Side-chain changes in a minibinder against a GNAT family acetyltransferase

A proline in a loop just beyond a helix is the most distinctive residue of this site on a GNAT family N-acetyltransferase, offering a rigid, nonpolar ring among polar neighbors. The binder is a helical protein of 66 residues. Nothing here was measured: both the structures and the outcomes are computed predictions.

Target sequence: MSTPLVALRPTTEGEFPELFERAVESFAAGVGPARDLEPASALRYARESIAKLVPNGLHSPHQLIYTAWAGDVMVGSVWIGTAGPIPYIYNLEVLADQRGRGYGRAIMLATADECRRLGYHRLDLNVFADNAAALNLYTSLGYTVVSQQMRREL

Starting binder: MEEEEEYSEEDKAILSEAYYILLRIMYRRYGYFNMDRIFQMFDDFEELFEGLSPAEVLELVEELRR

The predicted pose of the binder on its target:
């Protein structure tokens, strides 16, 4: 099994609006069901929430927002928060037309390498339980559970 | 006429600092980040910030850090 190589690059001003909206959509898809929000409400909540992380866009402190490239082709992006001593992946995406080619793993590996280069020794993320493919990927990369929120229907 | 929440570049920088301090307080209290928890904290604090200017928000948040 071979993992393709990707390079992380700083997100440009031209790239950021769509990256921001895709991150909003991704978070809304997870949080909507979790909080019993209608889709439009989930989208508004996600947009308002994520905007608070970047009140000054790409110039906001403590955000590492990268696009991921296979050669000259953009394949995805990753957004990392560094306000704490352990960096946290807020969003990692593979563009829809680039899925199924191993880029999710490649971006995760490149992200870990970048965090090591910056002097970090740990990397945190969160995943919703209904995303089995992501859970399997992260386990295979050595992630272990730090905490879990659990629910029982009565 | 619709009012938009428009902030100057200076006010955006002030709010950026305030939200950074809140994230540090959150991490100090819980020892980890969780995106849903972070955003819930922002919601809770925005009720306290209602009617405050960005400078007043920063001052209040700095008091919470102590």
């Amino acid at each position: 099994m071979s993992t393709p190589l990707v390079a992380l690059r700083p997100t440009t001003e031209g790239e950021f609006p769509e990256l921001f909206e895709r991150a909003v959509e991704s978070f809304a898809a997870g949080v909507g069901p979790a909080r019993d929000l209608e889709p439009a409400s989930a989208l508004r909540y996600a947009r308002e929430s994520i905007a608070k992380l970047v009140p000054n866009g790409l110039h906001s402190p403590h955000q590492l927002i990268y696009t991921a490239w296979a050669g000259d082709v953009m394949v995805g992006s990753v957004w990392i928060g560094t306000a704490g001593p352990i960096p946290y992946i807020y969003n990692l995406e593979v563009l829809a037309d680039q899925r199924g080619r191993g880029y999710g793993r490649a971006i995760m590996l490149a992200t870990a390498d970048e965090c090591r280069r910056l002097g970090y020794h740990r990397l945190d993320l969160n995943v919703f339980a209904d995303n089995a493919a992501a859970l399997n990927l992260y386990t295979s990369l050595g992630y272990t559970v730090v905490s879990q929120q659990m629910r029982r229907e009565l | 006429m619709e009012e938009e929440e428009e902030y100057s570049e200076e006010d955006k920088a002030i709010l950026s600092e305030a939200y950074y301090i809140l994230l540090r307080i959150m991490y100090r209290r819980y020892g980890y980040f969780n995106m849903d928890r972070i955003f819930q904290m922002f919601d809770d604090f925005e009720e306290l910030f209602e009617g405050l200017s960005p400078a007043e928000v920063l001052e209040l948040v700095e008091e919470l850090r102590r």

That proline is target P55, and the site also includes the target's A83 loop and strand tyrosines Y88 and Y90. Each mutant is compared with the incumbent, the best design so far, and its changes carry forward only if it ranks better. The first incumbent is the starting binder, which the model cannot place reliably, so its residues have no contacts to assign.

The first mutant, F33L/Q40M, trades a ring in the binder's connecting loop for leucine and a helix 2 amide for methionine. It ranks worse, and its placement remains uncertain.

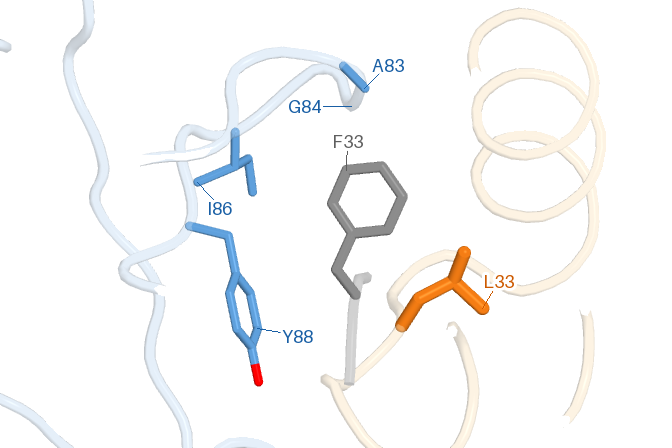
F33L near target A83, G84 and Y88, with the old side chain gray, the new one orange and target residues blue. Dashes in these pictures mark polar contacts in a single prediction; a bond that most other predictions lack is treated as absent in the text.

F39L makes a hydrophobic side chain in helix 2 smaller. The calculation disfavors it, with no dependable pose to show why.

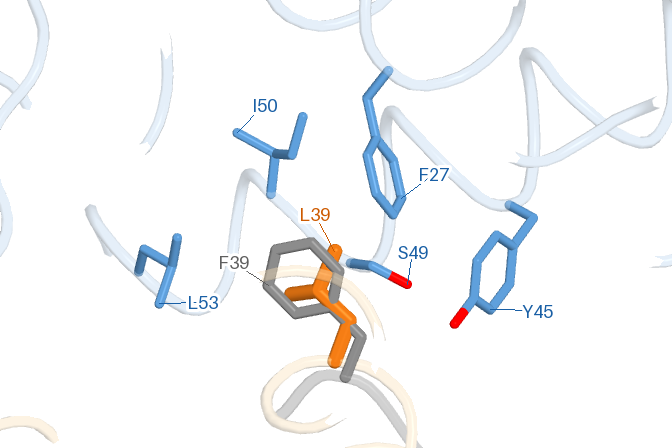
F39L near target F27, Y45, I50 and L53.

Y20S/M35Y removes a ring from helix 1 and adds one to helix 2. Predicted affinity falls, and the binder still has no settled position.

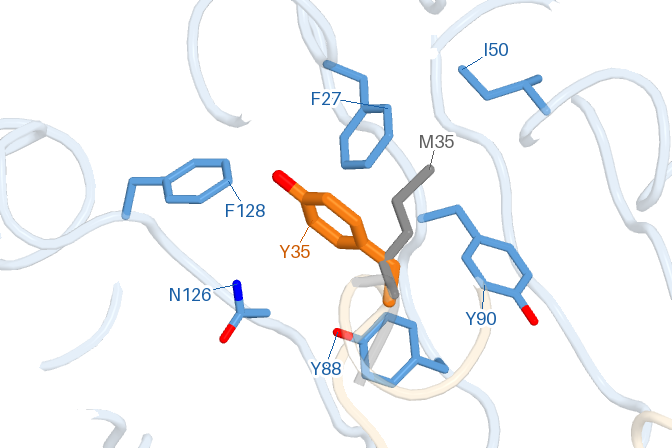
M35Y near target F27, Y88 and Y90.

Y27V/Q40Y puts a β-branched residue in helix 1 and a tyrosine in helix 2. The pair ranks worse. Valine suits helices poorly, but without a reliable complex that explanation is a guess.

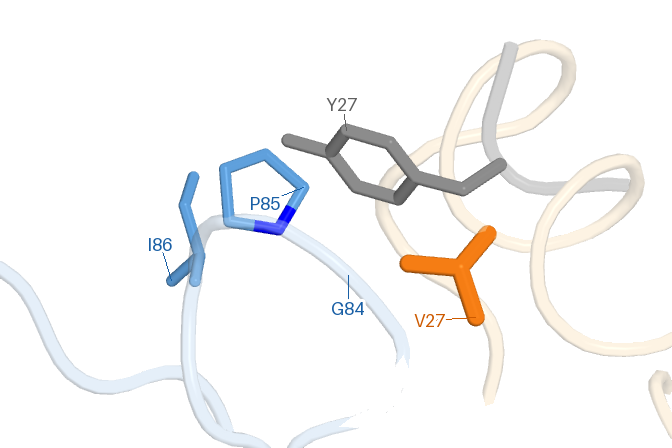
Y27V near target G84, P85 and I86.

F33L/E46K combines the loop leucine with a charge reversal in helix 2. This is expected to reduce affinity, and no trustworthy interface emerges.

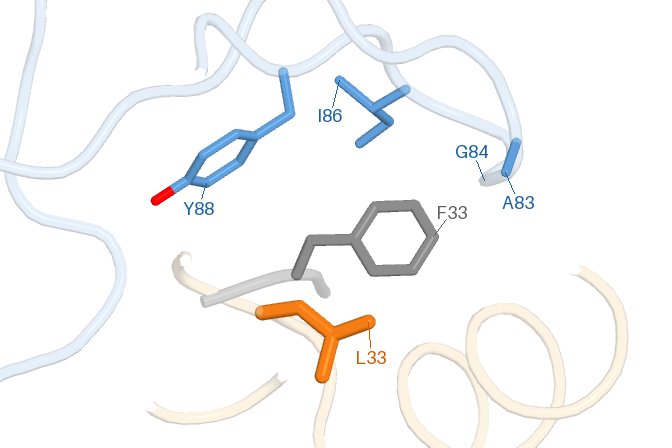
F33L near target A83, I86 and Y88.

S16T/F39L adds a methyl group to a helix 1 serine alongside the smaller residue at 39. It is disfavored, and the docking stays unresolved.

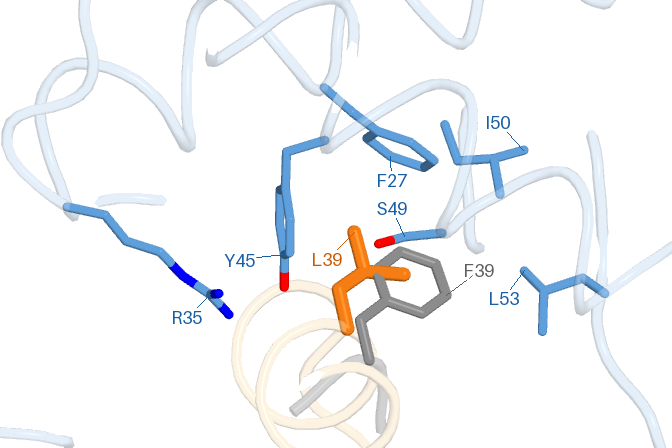
F39L near target F27, S49 and L53.

S16V/D36E makes position 16 nonpolar and lengthens an acid in helix 2. Predicted affinity drops, with no firm contacts to interpret.

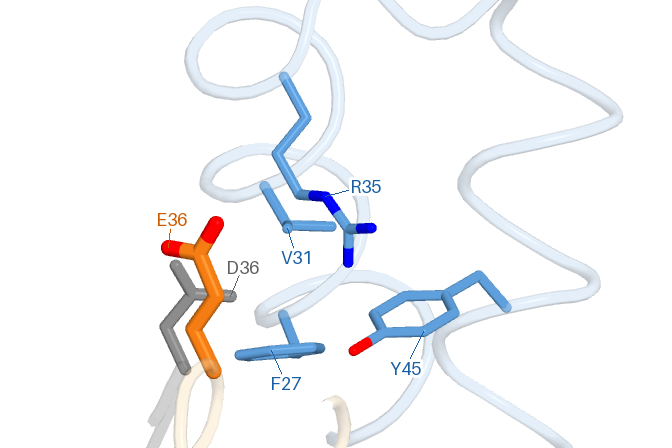
D36E near target V31, R35 and Y45.

S16D/E46N places an acid in helix 1 and replaces one in helix 2 with an amide. The mutant ranks better and becomes the incumbent. The binder now has a defined pose: D16 lies against target P55, S60 and P61 and hydrogen-bonds to S60, while N46 just grazes target K52. The aspartate may help locate helix 1 on this loop, although neither change is tested alone.

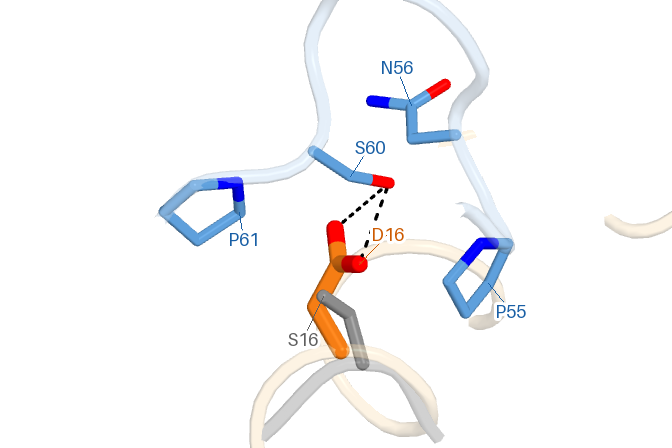
S16D near target P55, S60 and P61.

D16N/Y20P neutralizes that aspartate and replaces a helix 1 tyrosine resting on target H62 and A83. Predicted affinity falls sharply, and the defined pose disappears. Proline is the likelier culprit, since it removes the ring and interrupts helical hydrogen bonding, but the asparagine could contribute.

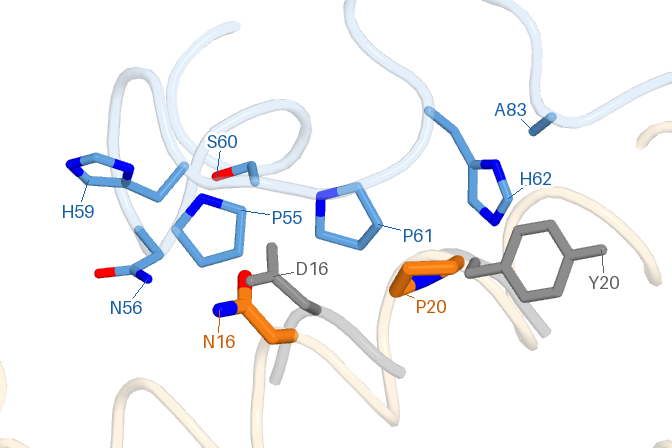
D16N/Y20P near target P55, S60, H62 and A83.

E4F changes a glutamate in the binder's N-terminal tail that makes no consistent contact with the target. It ranks far better and is kept. F4 settles onto target A51 and P55, binder M1 picks up target F16 and F20, and binder E9 hydrogen-bonds to target N56. The ring probably covers a nonpolar patch that a carboxylate could not use, anchoring the tail.

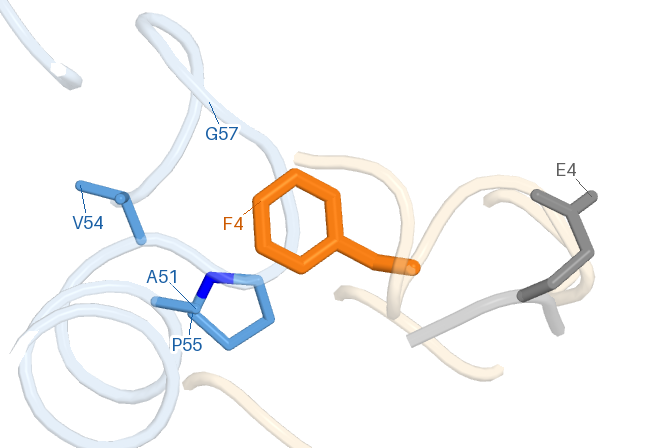
E4F near target A51, V54 and P55, with the two binder models superimposed.

D16S/M35Q restores serine at the P55 loop and alters a helix 2 methionine that contacts target F27, I50, Y88 and Y90. The calculation strongly disfavors the pair. S16 loses target S60, and Q35 loses I50 while retaining the backbone hydrogen bond to Y88. Binder E9, K12 and D43 also give up contacts with target N56, P55 and Y45, respectively. A polar amide plausibly fits poorly among aromatic rings, though the two effects cannot be separated.

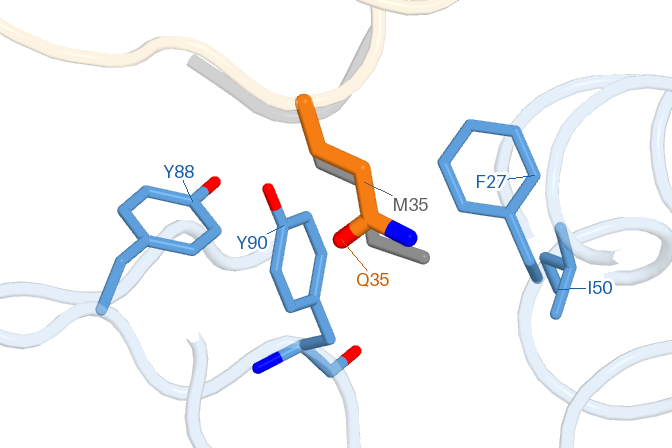
M35Q near target F27, I50, Y88 and Y90.

L15E/L23Y replaces two helix 1 leucines, which touch target P55 and A83, respectively. A large reduction in affinity is expected, and the model can no longer place the binder. Charge beside the proline ring, crowding at A83, or both could be responsible.

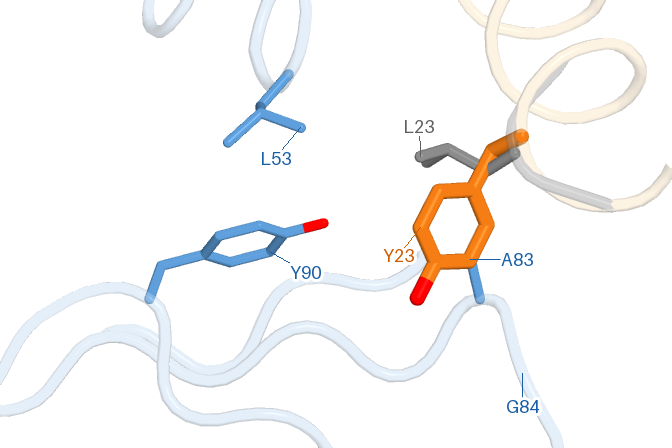
L23Y near target L53, A83 and Y90, with the mutant overlaid on the incumbent's pose.

K12F/Y27R changes a helix 1 lysine lying along target P55 and N56 and a tyrosine, farther along that helix, resting on target P85. This ranks much worse and leaves no reliable pose. Phenylalanine offers nothing to the N56 amide, and arginine gives up a ring-on-proline contact, so either could be costly.

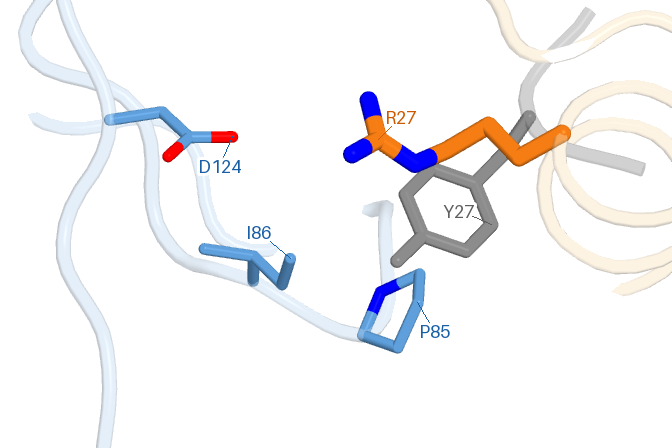
Y27R near target P85, I86 and D124.

K12R/D16A changes the same lysine along with the aspartate bonded to target S60. Predicted affinity rises, making this the incumbent. R12 keeps the P55 and N56 contacts and hydrogen-bonds to N56, as binder E9 stops doing so. A16 touches only P55, and an unfavorable close approach of binder D43 to target E48 disappears. Arginine's hydrogen bonding and alanine's preference for helices may both help. The S60 bond is evidently dispensable here, so its loss need not explain the D16S/M35Q result.

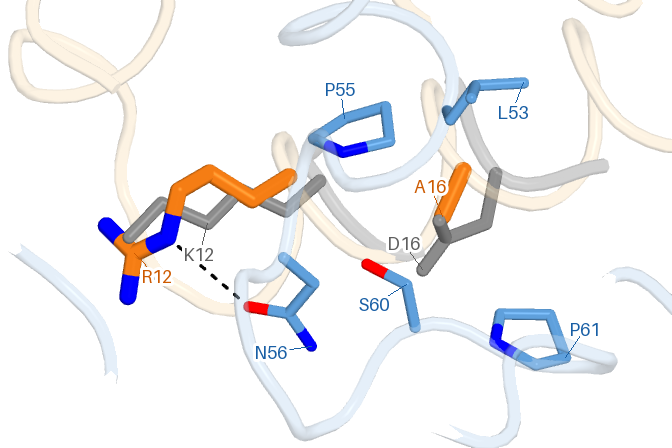
K12R/D16A near target P55, N56 and S60.

F33L is now tried alone, at a loop position where the phenylalanine spans target A83, G84 and Y88. It is disfavored. Leucine reaches only Y88, and although binder Y27 now meets A83 and G84, binder Y32 loses its hydrogen bond to target S147. The broad ring probably both covers this surface and holds the binder's loop in place.

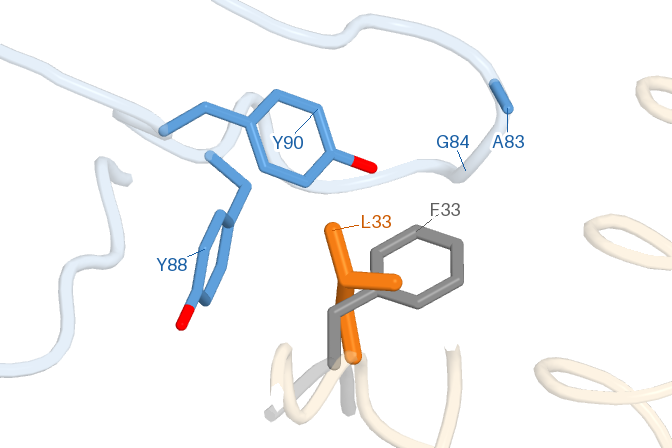
F33L near target A83, G84 and Y88.

Y32H/F33L adds a change to the neighboring tyrosine, which lies on target V146 and S147 and hydrogen-bonds to the latter. Predicted affinity declines. H32 retains only V146 and L33 hardly reaches Y88, while binder Y27 and N34 gain contacts with target G84 and Y88. Histidine may be too short for S147, but F33L alone already breaks that bond, so histidine's own cost is unclear.

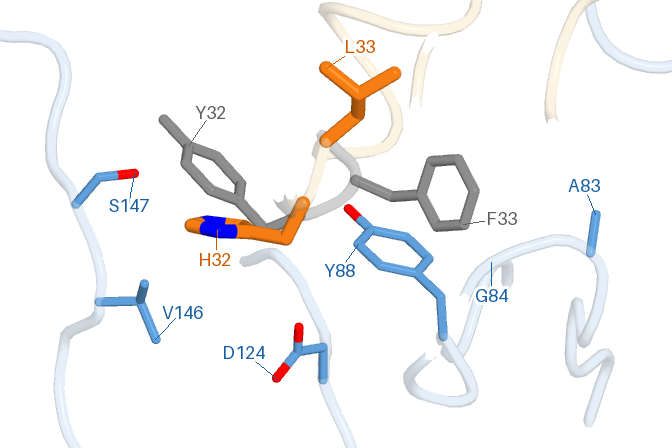
Y32H/F33L near target Y88, V146 and S147.

L23T/Y30Q changes the leucine on target A83 and a helix 1 tyrosine with no lasting target contact. The mutant ranks worse. T23 still touches A83 and Q30 stays uninvolved, but the packing around them shifts. Binder F33 leaves A83 and G84, binder F33 and F39 replace I38 against target Y90, and binder D43 again approaches target E48. The smaller threonine may support this cluster less well, though Y30Q could act indirectly.

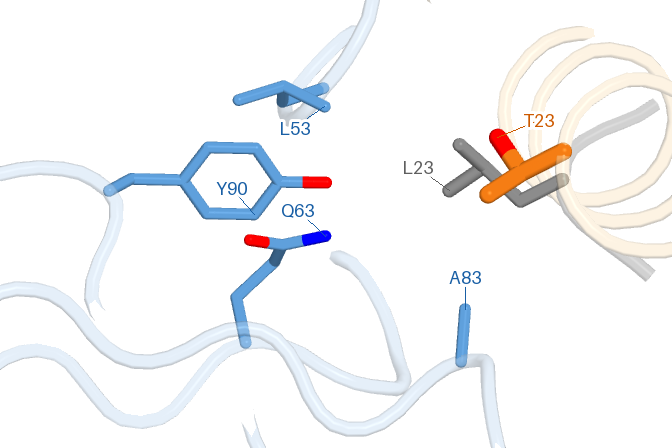
L23T near target L53, A83 and Y90.

A13N enlarges a helix 1 alanine that only brushes target N56. The calculation disfavors it by a wide margin. Yet N13 gains a hydrogen bond to N56, and binder L23 gains contact with target L53, so the contacts do not explain the result. Asparagine's weaker helix propensity is one possibility.

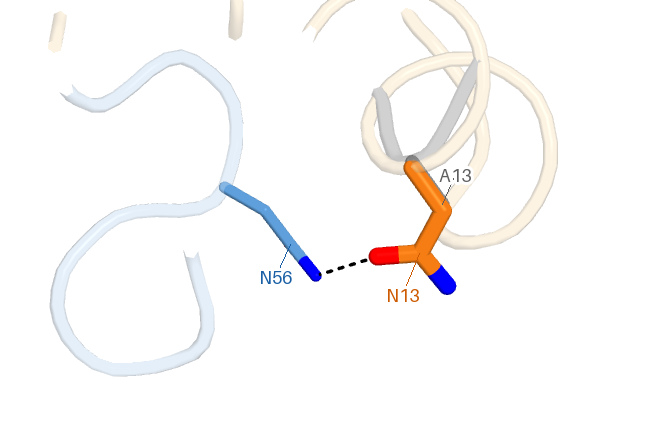
A13N near target N56.

The best design overall is the incumbent left by K12R/D16A, which carries E4F/K12R/S16A/E46N relative to the start. It ranks far better than the starting binder and has a confidently predicted interface.

Final binder: MEEFEEYSEEDRAILAEAYYILLRIMYRRYGYFNMDRIFQMFDDFNELFEGLSPAEVLELVEELRR

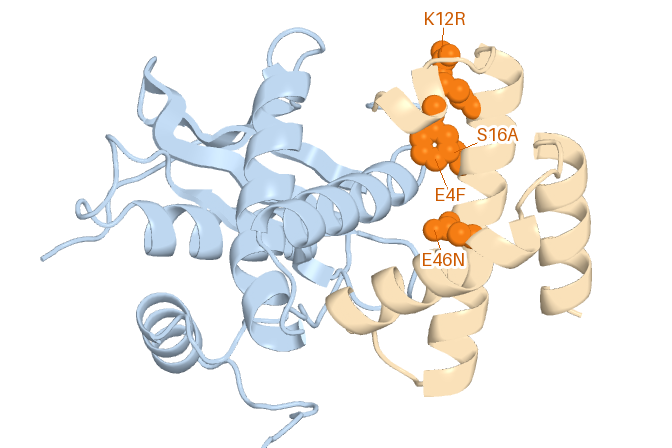
The final complex, with the target pale blue, the binder pale orange and side chains that differ from the start as orange spheres.

Around target P55, the predictions favor a binder with an aromatic ring at 4, the clearest single gain, and arginine at 12 paired with alanine at 16. They prefer alanine to asparagine at 13, even though the amide adds a hydrogen bond. Along the target's A83 loop and nearby strands, they favor phenylalanine over leucine at 33. With less certainty, because these positions changed only in pairs, they support keeping binder Y20, L23, Y27 and Y32, along with L15 by P55 and the nonpolar M35 among the target's aromatic rings.

Helix 2 supplies more of the modelled interface. Binder F39 sits among target F27, Y45, S49, I50 and L53, and binder F42 covers K52 and L53, which suggests large hydrophobic residues at both positions. Target K52 also hydrogen-bonds to binder N46 and forms a salt bridge with binder E3. The calculations argue against proline within helix 1, against shrinking the contacting rings or making the nonpolar contacts polar, and tentatively against bringing an acid close to target E48.